A patch that mixes greasy and charged side chains poses an awkward problem: a binder has to cover the nonpolar parts without stranding the charges away from water or a partner. This site, on an RNase A-like domain-containing protein from Enterobacterales, had leucines among acidic and basic residues on a helical surface, with loops and strands alongside.

The target sequence was: MARHIGQTDEQMIARLGVPKAPARASTFYNIRHAELLISDALSVKGHQIESALKYMQPGSRLRLDHRFNISTGRYIDKGTTSFKKSFGLRVIIEAKKLGDKTYYIVTAYPVP

The binder began as this nanobody (VHH): EVQLVESGGGLVQAGGSLRLSCVASGITLSGRGMAWYRQPPGNERDWVATIHKGSTDYADSVKGRFTVSRDNAKNTLYLQMNSLEPEDTATYYCWDFKSQIWGQGTLVTVSS

Predicted complex (target, then binder):
């Protein structure tokens, strides 16, 4: 998550300049935005998460995508020069125990 | 129902100051994650400032010039804008993270 919070233009460009770099680099504006946005998304998706976790094996992961009507952060696509505002959020959670509602957040980051 | 009503915008010369207000009803602002965004003419809404509990964060372009605060007794969020520049011209909106509600906006025009 730290690589997705408050990153500068230079830091994001550097992330795209390595071998096997991701197709996109993104960042939340700051830690407060990240916390508020993630909390809101998990709250809205609470029933979806609960239902999925009942049958997930420990260590398996669930990708949650949520869209906001505010910008969630900034991103740049590999091979481009322009930073854009993101309005989506991706959260990856991992199941702790079969048949339990417990999980932890593996990572979260803004998406377009 | 939740309502946010911004006010305090107007025409001001560069170098001047304005204080924007956002009065909330249907929610209590104390401790709540709130933000200011602005929309320059012909552009998307840009993040300006966020307040959550006792912590604040600012976009780089406004750091040192703008201050977000709240008055819990008046259930009002403020944005004090000092050393205004023509680039600060925009409609300013308050935003509530939990309810995901915007206000109607207040126009600030900074003349050179």
């Amino acid at each position: 998550m730290a690589r997705h919070i408050g990153q500068t233009d230079e830091q994001m460009i550097a992330r795209l300049g390595v071998p096997k770099a991701p197709a996109r680099a993104s960042t939340f504006y700051n830690i407060r935005h990240a916390e508020l946005l993630i909390s809101d998304a998990l709250s809205v998706k609470g029933h979806q998460i609960e239902s999925a976790l009942k049958y997930m094996q420990p260590g398996s992961r669930l990708r949650l995508d949520h869209r906001f009507n505010i910008s969630t952060g900034r991103y740049i696509d590999k091979g481009t020069t322009s930073f854009k505002k993101s309005f989506g959020l991706r959260v990856i959670i991992e199941a702790k125990k079969l048949g339990d509602k417990t999980y932890y957040i593996v990572t979260a980051y803004p998406v377009p | 129902e939740v309502q946010l009503v911004e006010s305090g915008g107007g025409l001001v010369q560069a170098g001047g100051s304005l204080r924007l207000s956002c009065v909330a009803s249907g929610i209590t602002l104390s401790g709540r994650g709130m933000a200011w965004y602005r929309q320059p003419p012909g552009n998307e809404r840009d993040w300006v400032a966020t307040i959550h509990k006792g912590s604040t964060d600012y976009a780089d372009s406004v750091k040192g010039r703008f201050t977000v605060s709240r008055d819990n007794a008046k259930n009002t969020l403020y944005l004090q804008m000092n050393s205004l520049e023509p680039e600060d011209t925009a409609t300013y909106y308050c935003w509530d993270f939990k309810s995901q509600i915007w206000g109607q906006g207040t126009l600030v025009t900074v003349s050179s």

All structures and outcomes here were computed, and none was confirmed by experiment. Residues are numbered sequentially along each chain, not by an antibody scheme. At each step, a script made changes to the running best.

## Step 1: T56W+D57Q

The CDR2 changes T56W+D57Q ranked lower than the start and were dropped. They added a bulky ring and removed a negative charge. Neither design could be placed reliably on the target, so contacts could not explain the result.

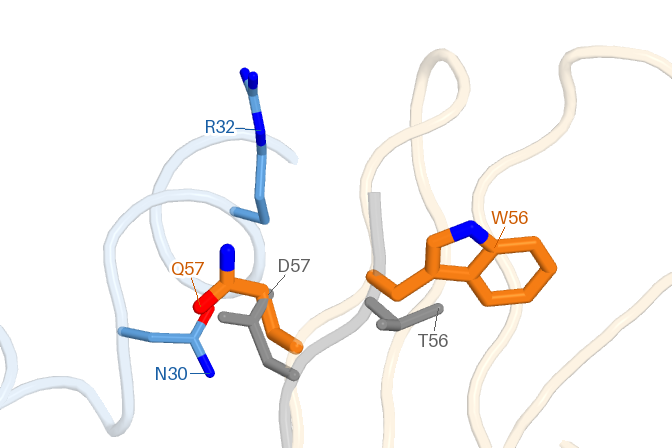
T56W+D57Q near target N30 and R32, with old side chains in gray, new ones in orange and target residues in blue. In every panel, a dashed line is a polar contact in that particular model; the text counts only contacts that most of the models share.

## Step 2: D57R+F97R

D57R+F97R also ranked below the start. Arginines replaced an acid in CDR2 and an aromatic ring in CDR3, making the binder more positive, but its position remained too uncertain to interpret.

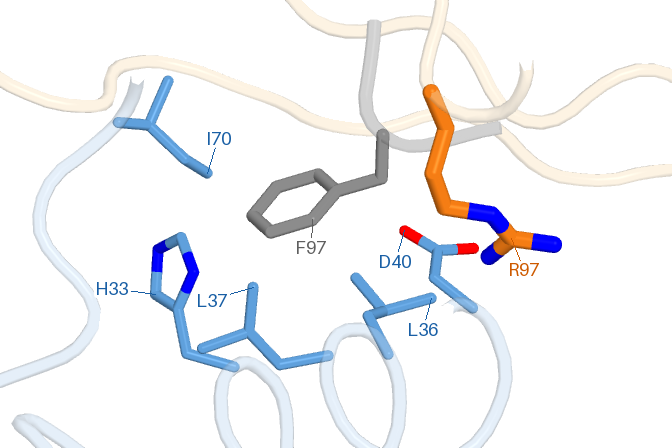
F97R with target H33, L36, L37, D40 and I70.

## Step 3: H52Y+Q100K

With H52Y+Q100K, the design ranked higher and became the running best. A definite binding mode emerged: in CDR2, Y52 lay against target R32 and L36, while in CDR3, K100 formed a salt bridge with target D40. Tyrosine offers a broader ring than histidine, and lysine supplies a charge that glutamine lacks. Either or both could have driven the gain.

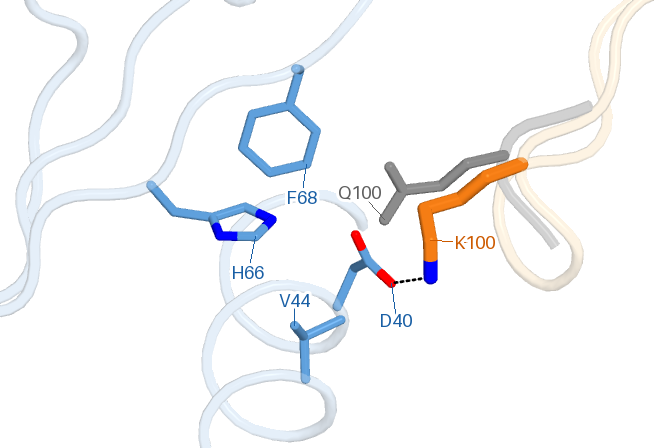
Q100K with target D40, V44, H66 and F68.

## Step 4: T50Q+K100V

T50Q+K100V ranked far lower than the new running best. In CDR2, T50 had touched and hydrogen-bonded to target H33, while K100 had paired with target D40. The variant had no dependable placement. Valine cannot form a salt bridge, and glutamine may have been too long for threonine's space.

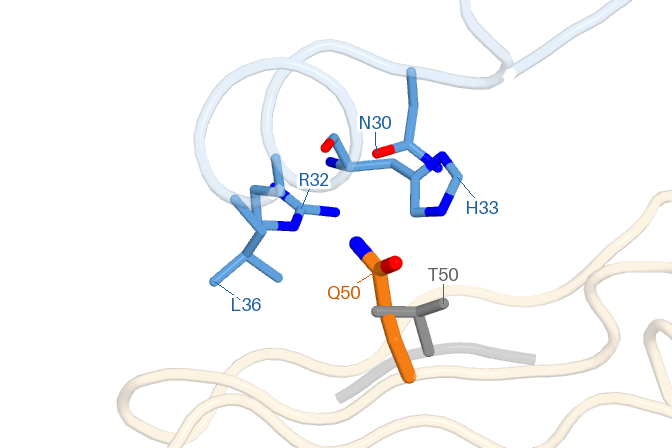
T50Q with target N30, R32, H33 and L36.

## Step 5: Y52H+K100N

The ranking fell sharply with Y52H+K100N, and the binding mode became uncertain. A smaller ring replaced the tyrosine beside target R32 and L36, and a short, neutral amide replaced the lysine facing target D40. This probably undid what step 3 had supplied.

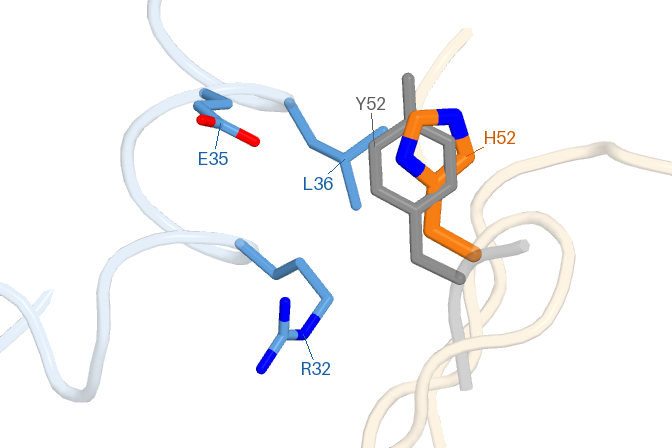
Y52H with target R32, E35 and L36.

## Step 6: R32K+K100Q

Changing the binder by R32K+K100Q left it ranked far lower, with no clear orientation. Its own R32, in CDR1, had made no consistent target contact. Losing the bridge from K100 to target D40 was therefore the simpler explanation, though an indirect role for the arginine remained possible.

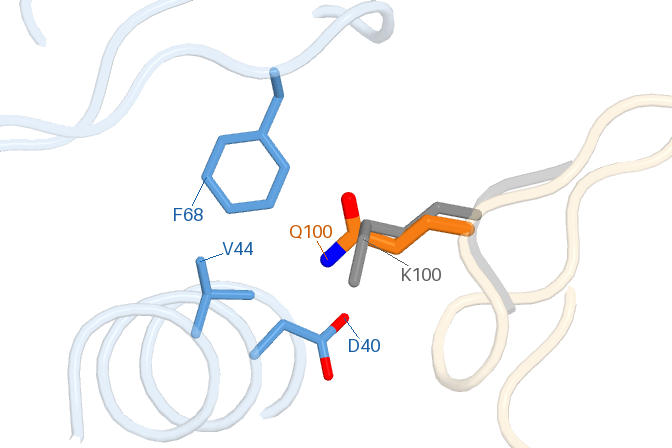
K100Q with target D40, V44 and F68.

## Step 7: S55I

The single CDR2 change S55I ranked higher and was carried forward. Both serine and isoleucine rested against target R32, but isoleucine offers more nonpolar surface to the carbon stretch of an arginine. Nearby, binder K53 gained a salt bridge with target E35, suggesting that the change also helped settle the loop.

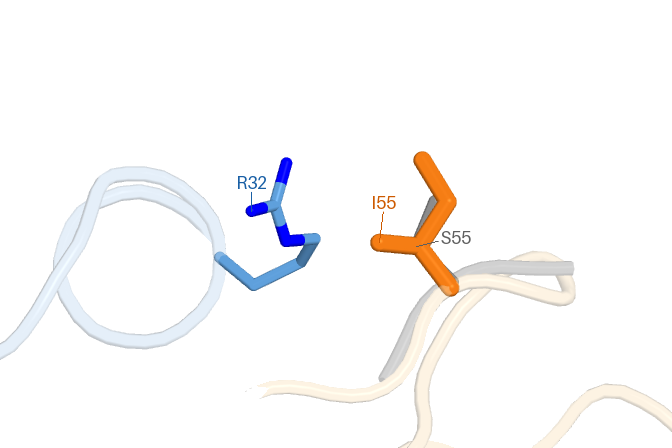
S55I with target R32.

## Step 8: K53H+F97R

K53H+F97R ranked far below the running best. K53 had paired with target E35, and F97 had nestled among target H33, L36, L37 and I70. The variant could not be positioned reliably, plausibly because histidine is mostly neutral and arginine brought a charge to a largely greasy patch.

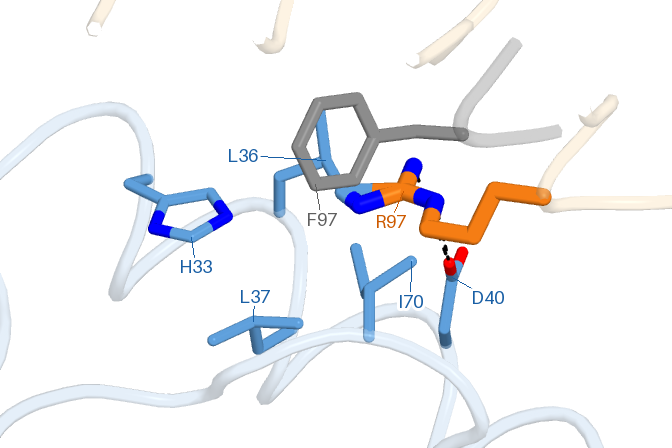
F97R beside target H33, L36, L37 and I70.

## Step 9: D57W+F97P

A much lower ranking followed D57W+F97P, along with an unresolved binding mode. D57 had touched target N30 and formed a salt bridge with target R32, which tryptophan cannot replace. Proline removed the binder's F97 ring from its nonpolar neighbors and may also have distorted CDR3.

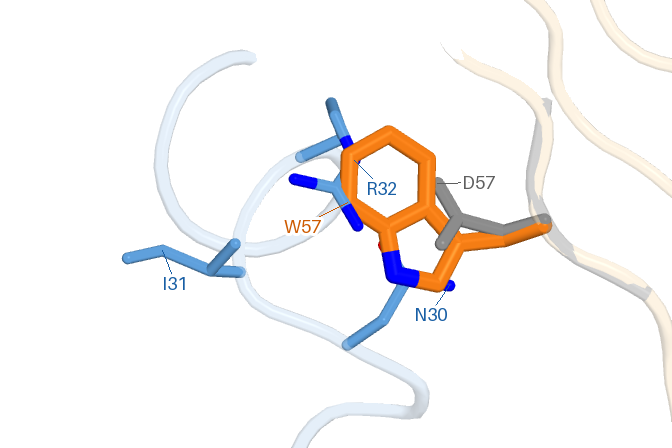
D57W laid onto the earlier design's pose, with target N30, I31 and R32.

## Step 10: Y52L+K53A

Y52L+K53A ranked lower. Leucine kept tyrosine's contacts with target R32 and L36, but alanine lost the bridge to target E35 and found no lasting replacement. Elsewhere, target H33 exchanged hydrogen bonds with binder W47 and T50 for one with binder Y37, and K100 lost its packing against target D40. The cost may thus have extended beyond the changed loop.

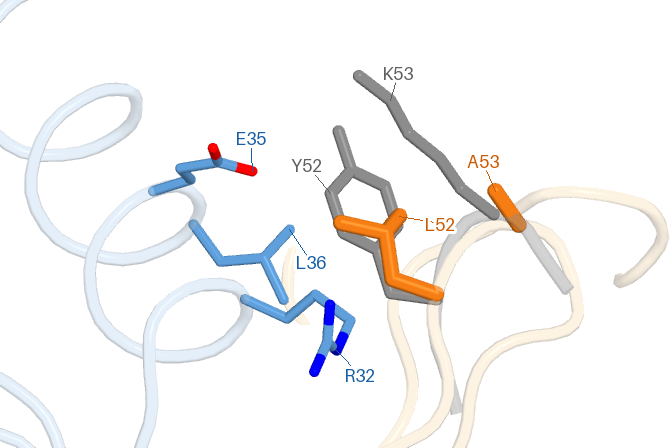
Y52L+K53A with target R32, E35 and L36.

## Step 11: G33Y+K53D

The design carrying G33Y+K53D ranked far lower and had no settled position. Binder G33, in CDR1, had only grazed target L36, and there may have been no room for tyrosine. Aspartate at 53 reversed the charge that had paired with target E35, probably turning attraction into repulsion.

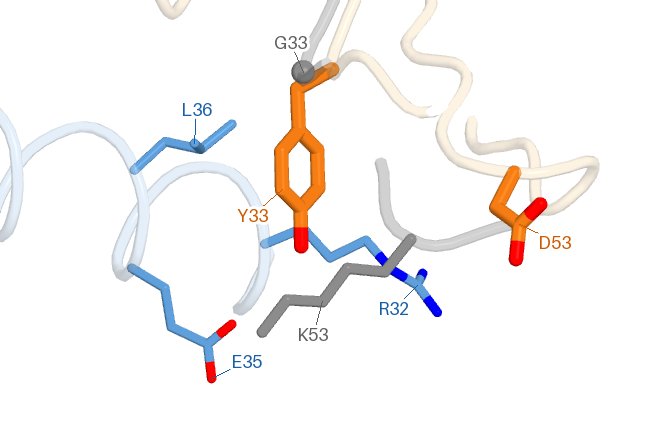
G33Y+K53D with target R32, E35 and L36.

## Step 12: T50V+F97D

T50V+F97D came out much lower too, without a trustworthy placement. Valine resembles threonine in shape but lacks the hydroxyl for bonding to target H33. Aspartate at 97 would be costly to bury beside the target's leucines. Either problem might have been enough.

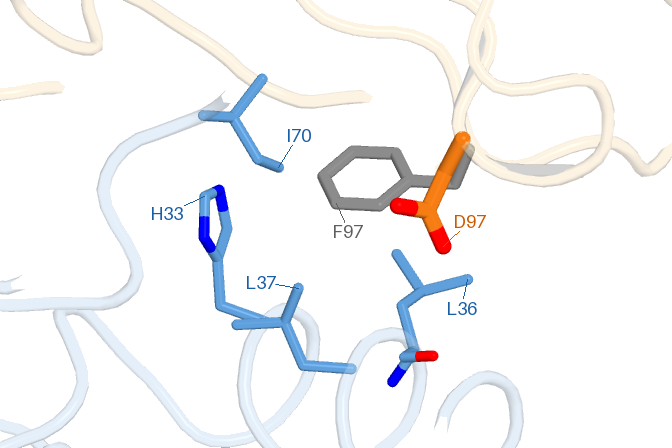
F97D laid onto the earlier design's pose, with target H33, L36, L37 and I70.

## Step 13: I55Q+D57Q

I55Q+D57Q ranked far lower. Q55 hydrogen-bonded to target R32 where isoleucine had packed, and Q57 still touched target N30 but lost the salt bridge to that arginine. Binder K53 now pressed against target R32, bringing like charges together, while F97 lost touch with target L37. A neutral hydrogen bond apparently could not make up for all this.

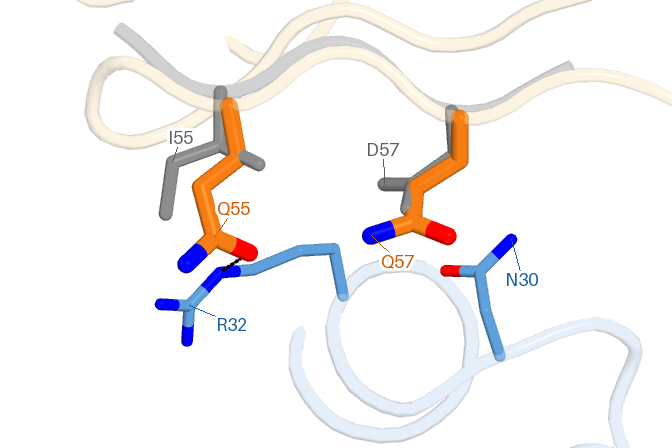
I55Q+D57Q with target N30 and R32.

## Step 14: F97L

On its own, F97L ranked far lower and left the binding mode undefined. Leucine is still hydrophobic, so greasiness alone seemed insufficient here. Phenylalanine's larger, flat ring probably spanned target H33, L36, L37 and I70 in a way that a branched chain could not.

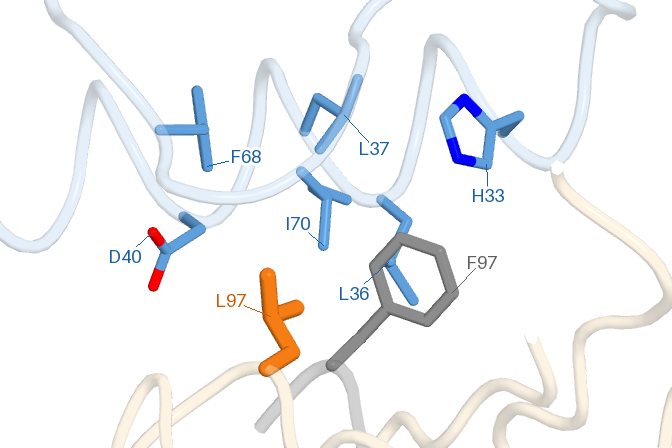
F97L with target H33, L36, L37, D40, F68 and I70.

## Step 15: G33D+Y52F

G33D+Y52F sent the ranking far lower, and no reliable arrangement emerged. Aspartate added bulk and charge where glycine had skimmed target L36. Phenylalanine retained the ring that had met target R32 and L36, losing only a hydroxyl. G33D looked the likelier cause, although the pair was never separated.

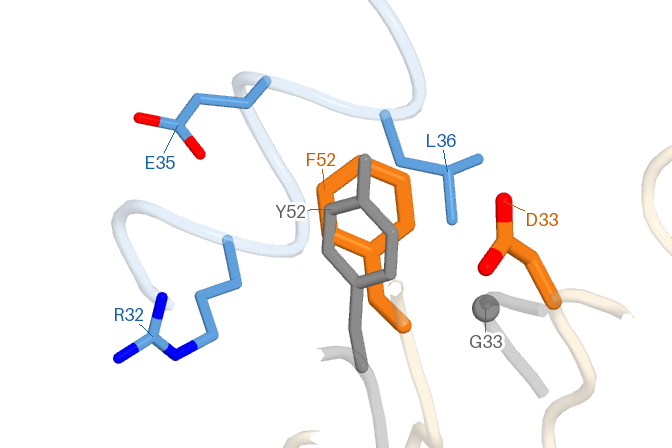
G33D+Y52F with target R32, E35 and L36.

## Step 16: T50N+T56P

T50N+T56P ranked higher, and both changes joined the running best. N50 still lay against target H33 but hydrogen-bonded to target N30 instead. Target H33 gained a hydrogen bond from framework Y37 and lost the one from W47, while binder D57 added packing against target R32.

Position 56 had no persistent target contact before or after. Proline may have stiffened CDR2, but its contribution could not be separated from asparagine's.

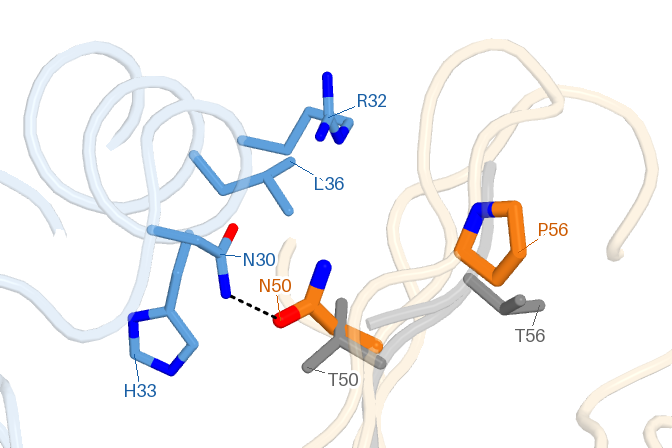
T50N+T56P with target N30, R32, H33 and L36.

## Step 17: F97A

Against this running best, F97A ranked far lower. The ring had been touching target H33, L36 and I70, and trimming it to a methyl group left the binder's position uncertain. Alanine presumably could not fill the space.

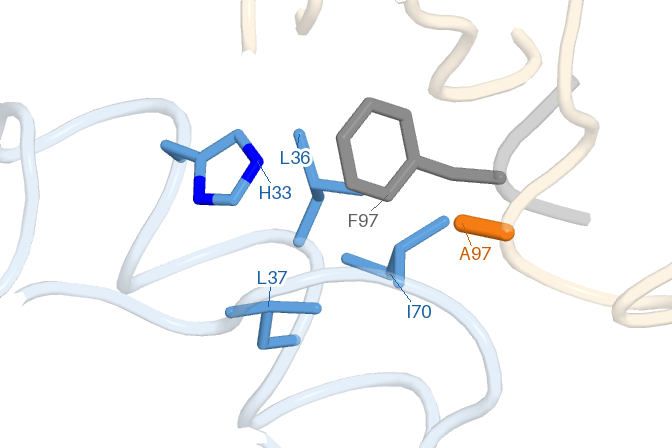
F97A with target H33, L36, L37 and I70.

## Step 18: Y52T+F97M

Y52T+F97M ranked much lower and lacked a clear binding mode. It removed the rings at both 52, beside target R32 and L36, and 97, beside target H33, L36 and I70. Short threonine and flexible methionine probably could not reproduce those broad surfaces.

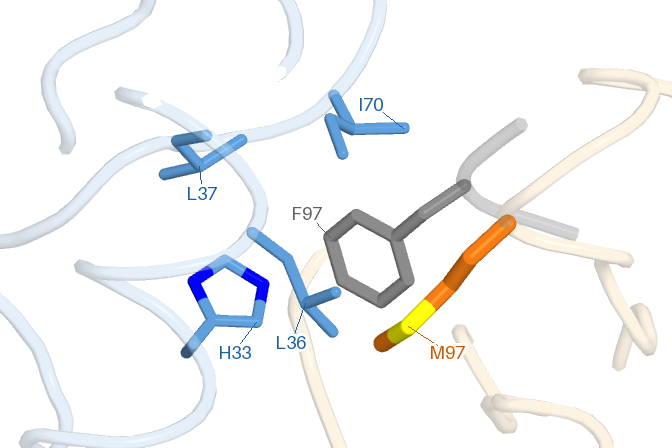
F97M with target H33, L36, L37 and I70.

## The resulting design

The overall best came from step 16 and carried T50N+H52Y+S55I+T56P+Q100K. It ranked far higher than the start, with a confidently predicted interface.

Its sequence was: EVQLVESGGGLVQAGGSLRLSCVASGITLSGRGMAWYRQPPGNERDWVANIYKGIPDYADSVKGRFTVSRDNAKNTLYLQMNSLEPEDTATYYCWDFKSKIWGQGTLVTVSS

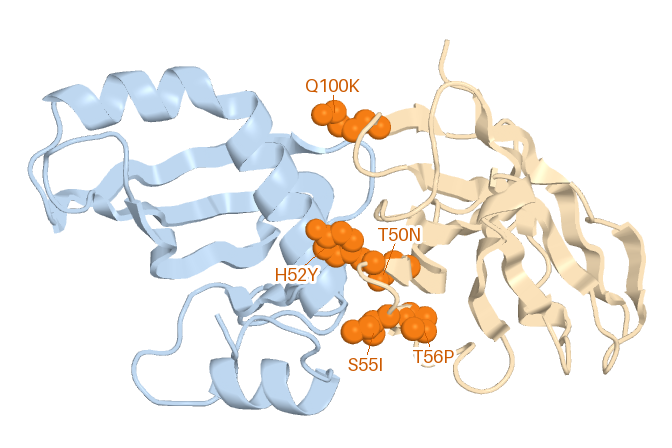
The whole final complex, with the target in pale blue, the binder in pale orange and side chains that differ from the start as orange spheres.

## What this target wants

The predictions favored phenylalanine at binder position 97, against target H33, L36 and I70. Around target R32, they favored nonpolar isoleucine at 55 and tyrosine at 52, which also covered target L36. Complementary charges accompanied this packing: binder K53, D57 and K100 paired with target E35, R32 and D40, respectively. Asparagine at 50, bonded to target N30, was favored together with proline at 56. Only 55 and 97 were changed alone, so the other preferences were less certain.

Untested positions also contributed to the modelled interface. Binder Y37, W95 and W102 gathered around target I70, W47 met target Y29 and H33, and the framework acids E44 and D46 paired with target K85.

The predictions argued against shrinking or charging binder position 97, replacing the binder's G33 with something bulky or acidic, and neutralizing or reversing its paired charges. They favored aromatic cover for the target's nonpolar patch, with opposite charges matched around it.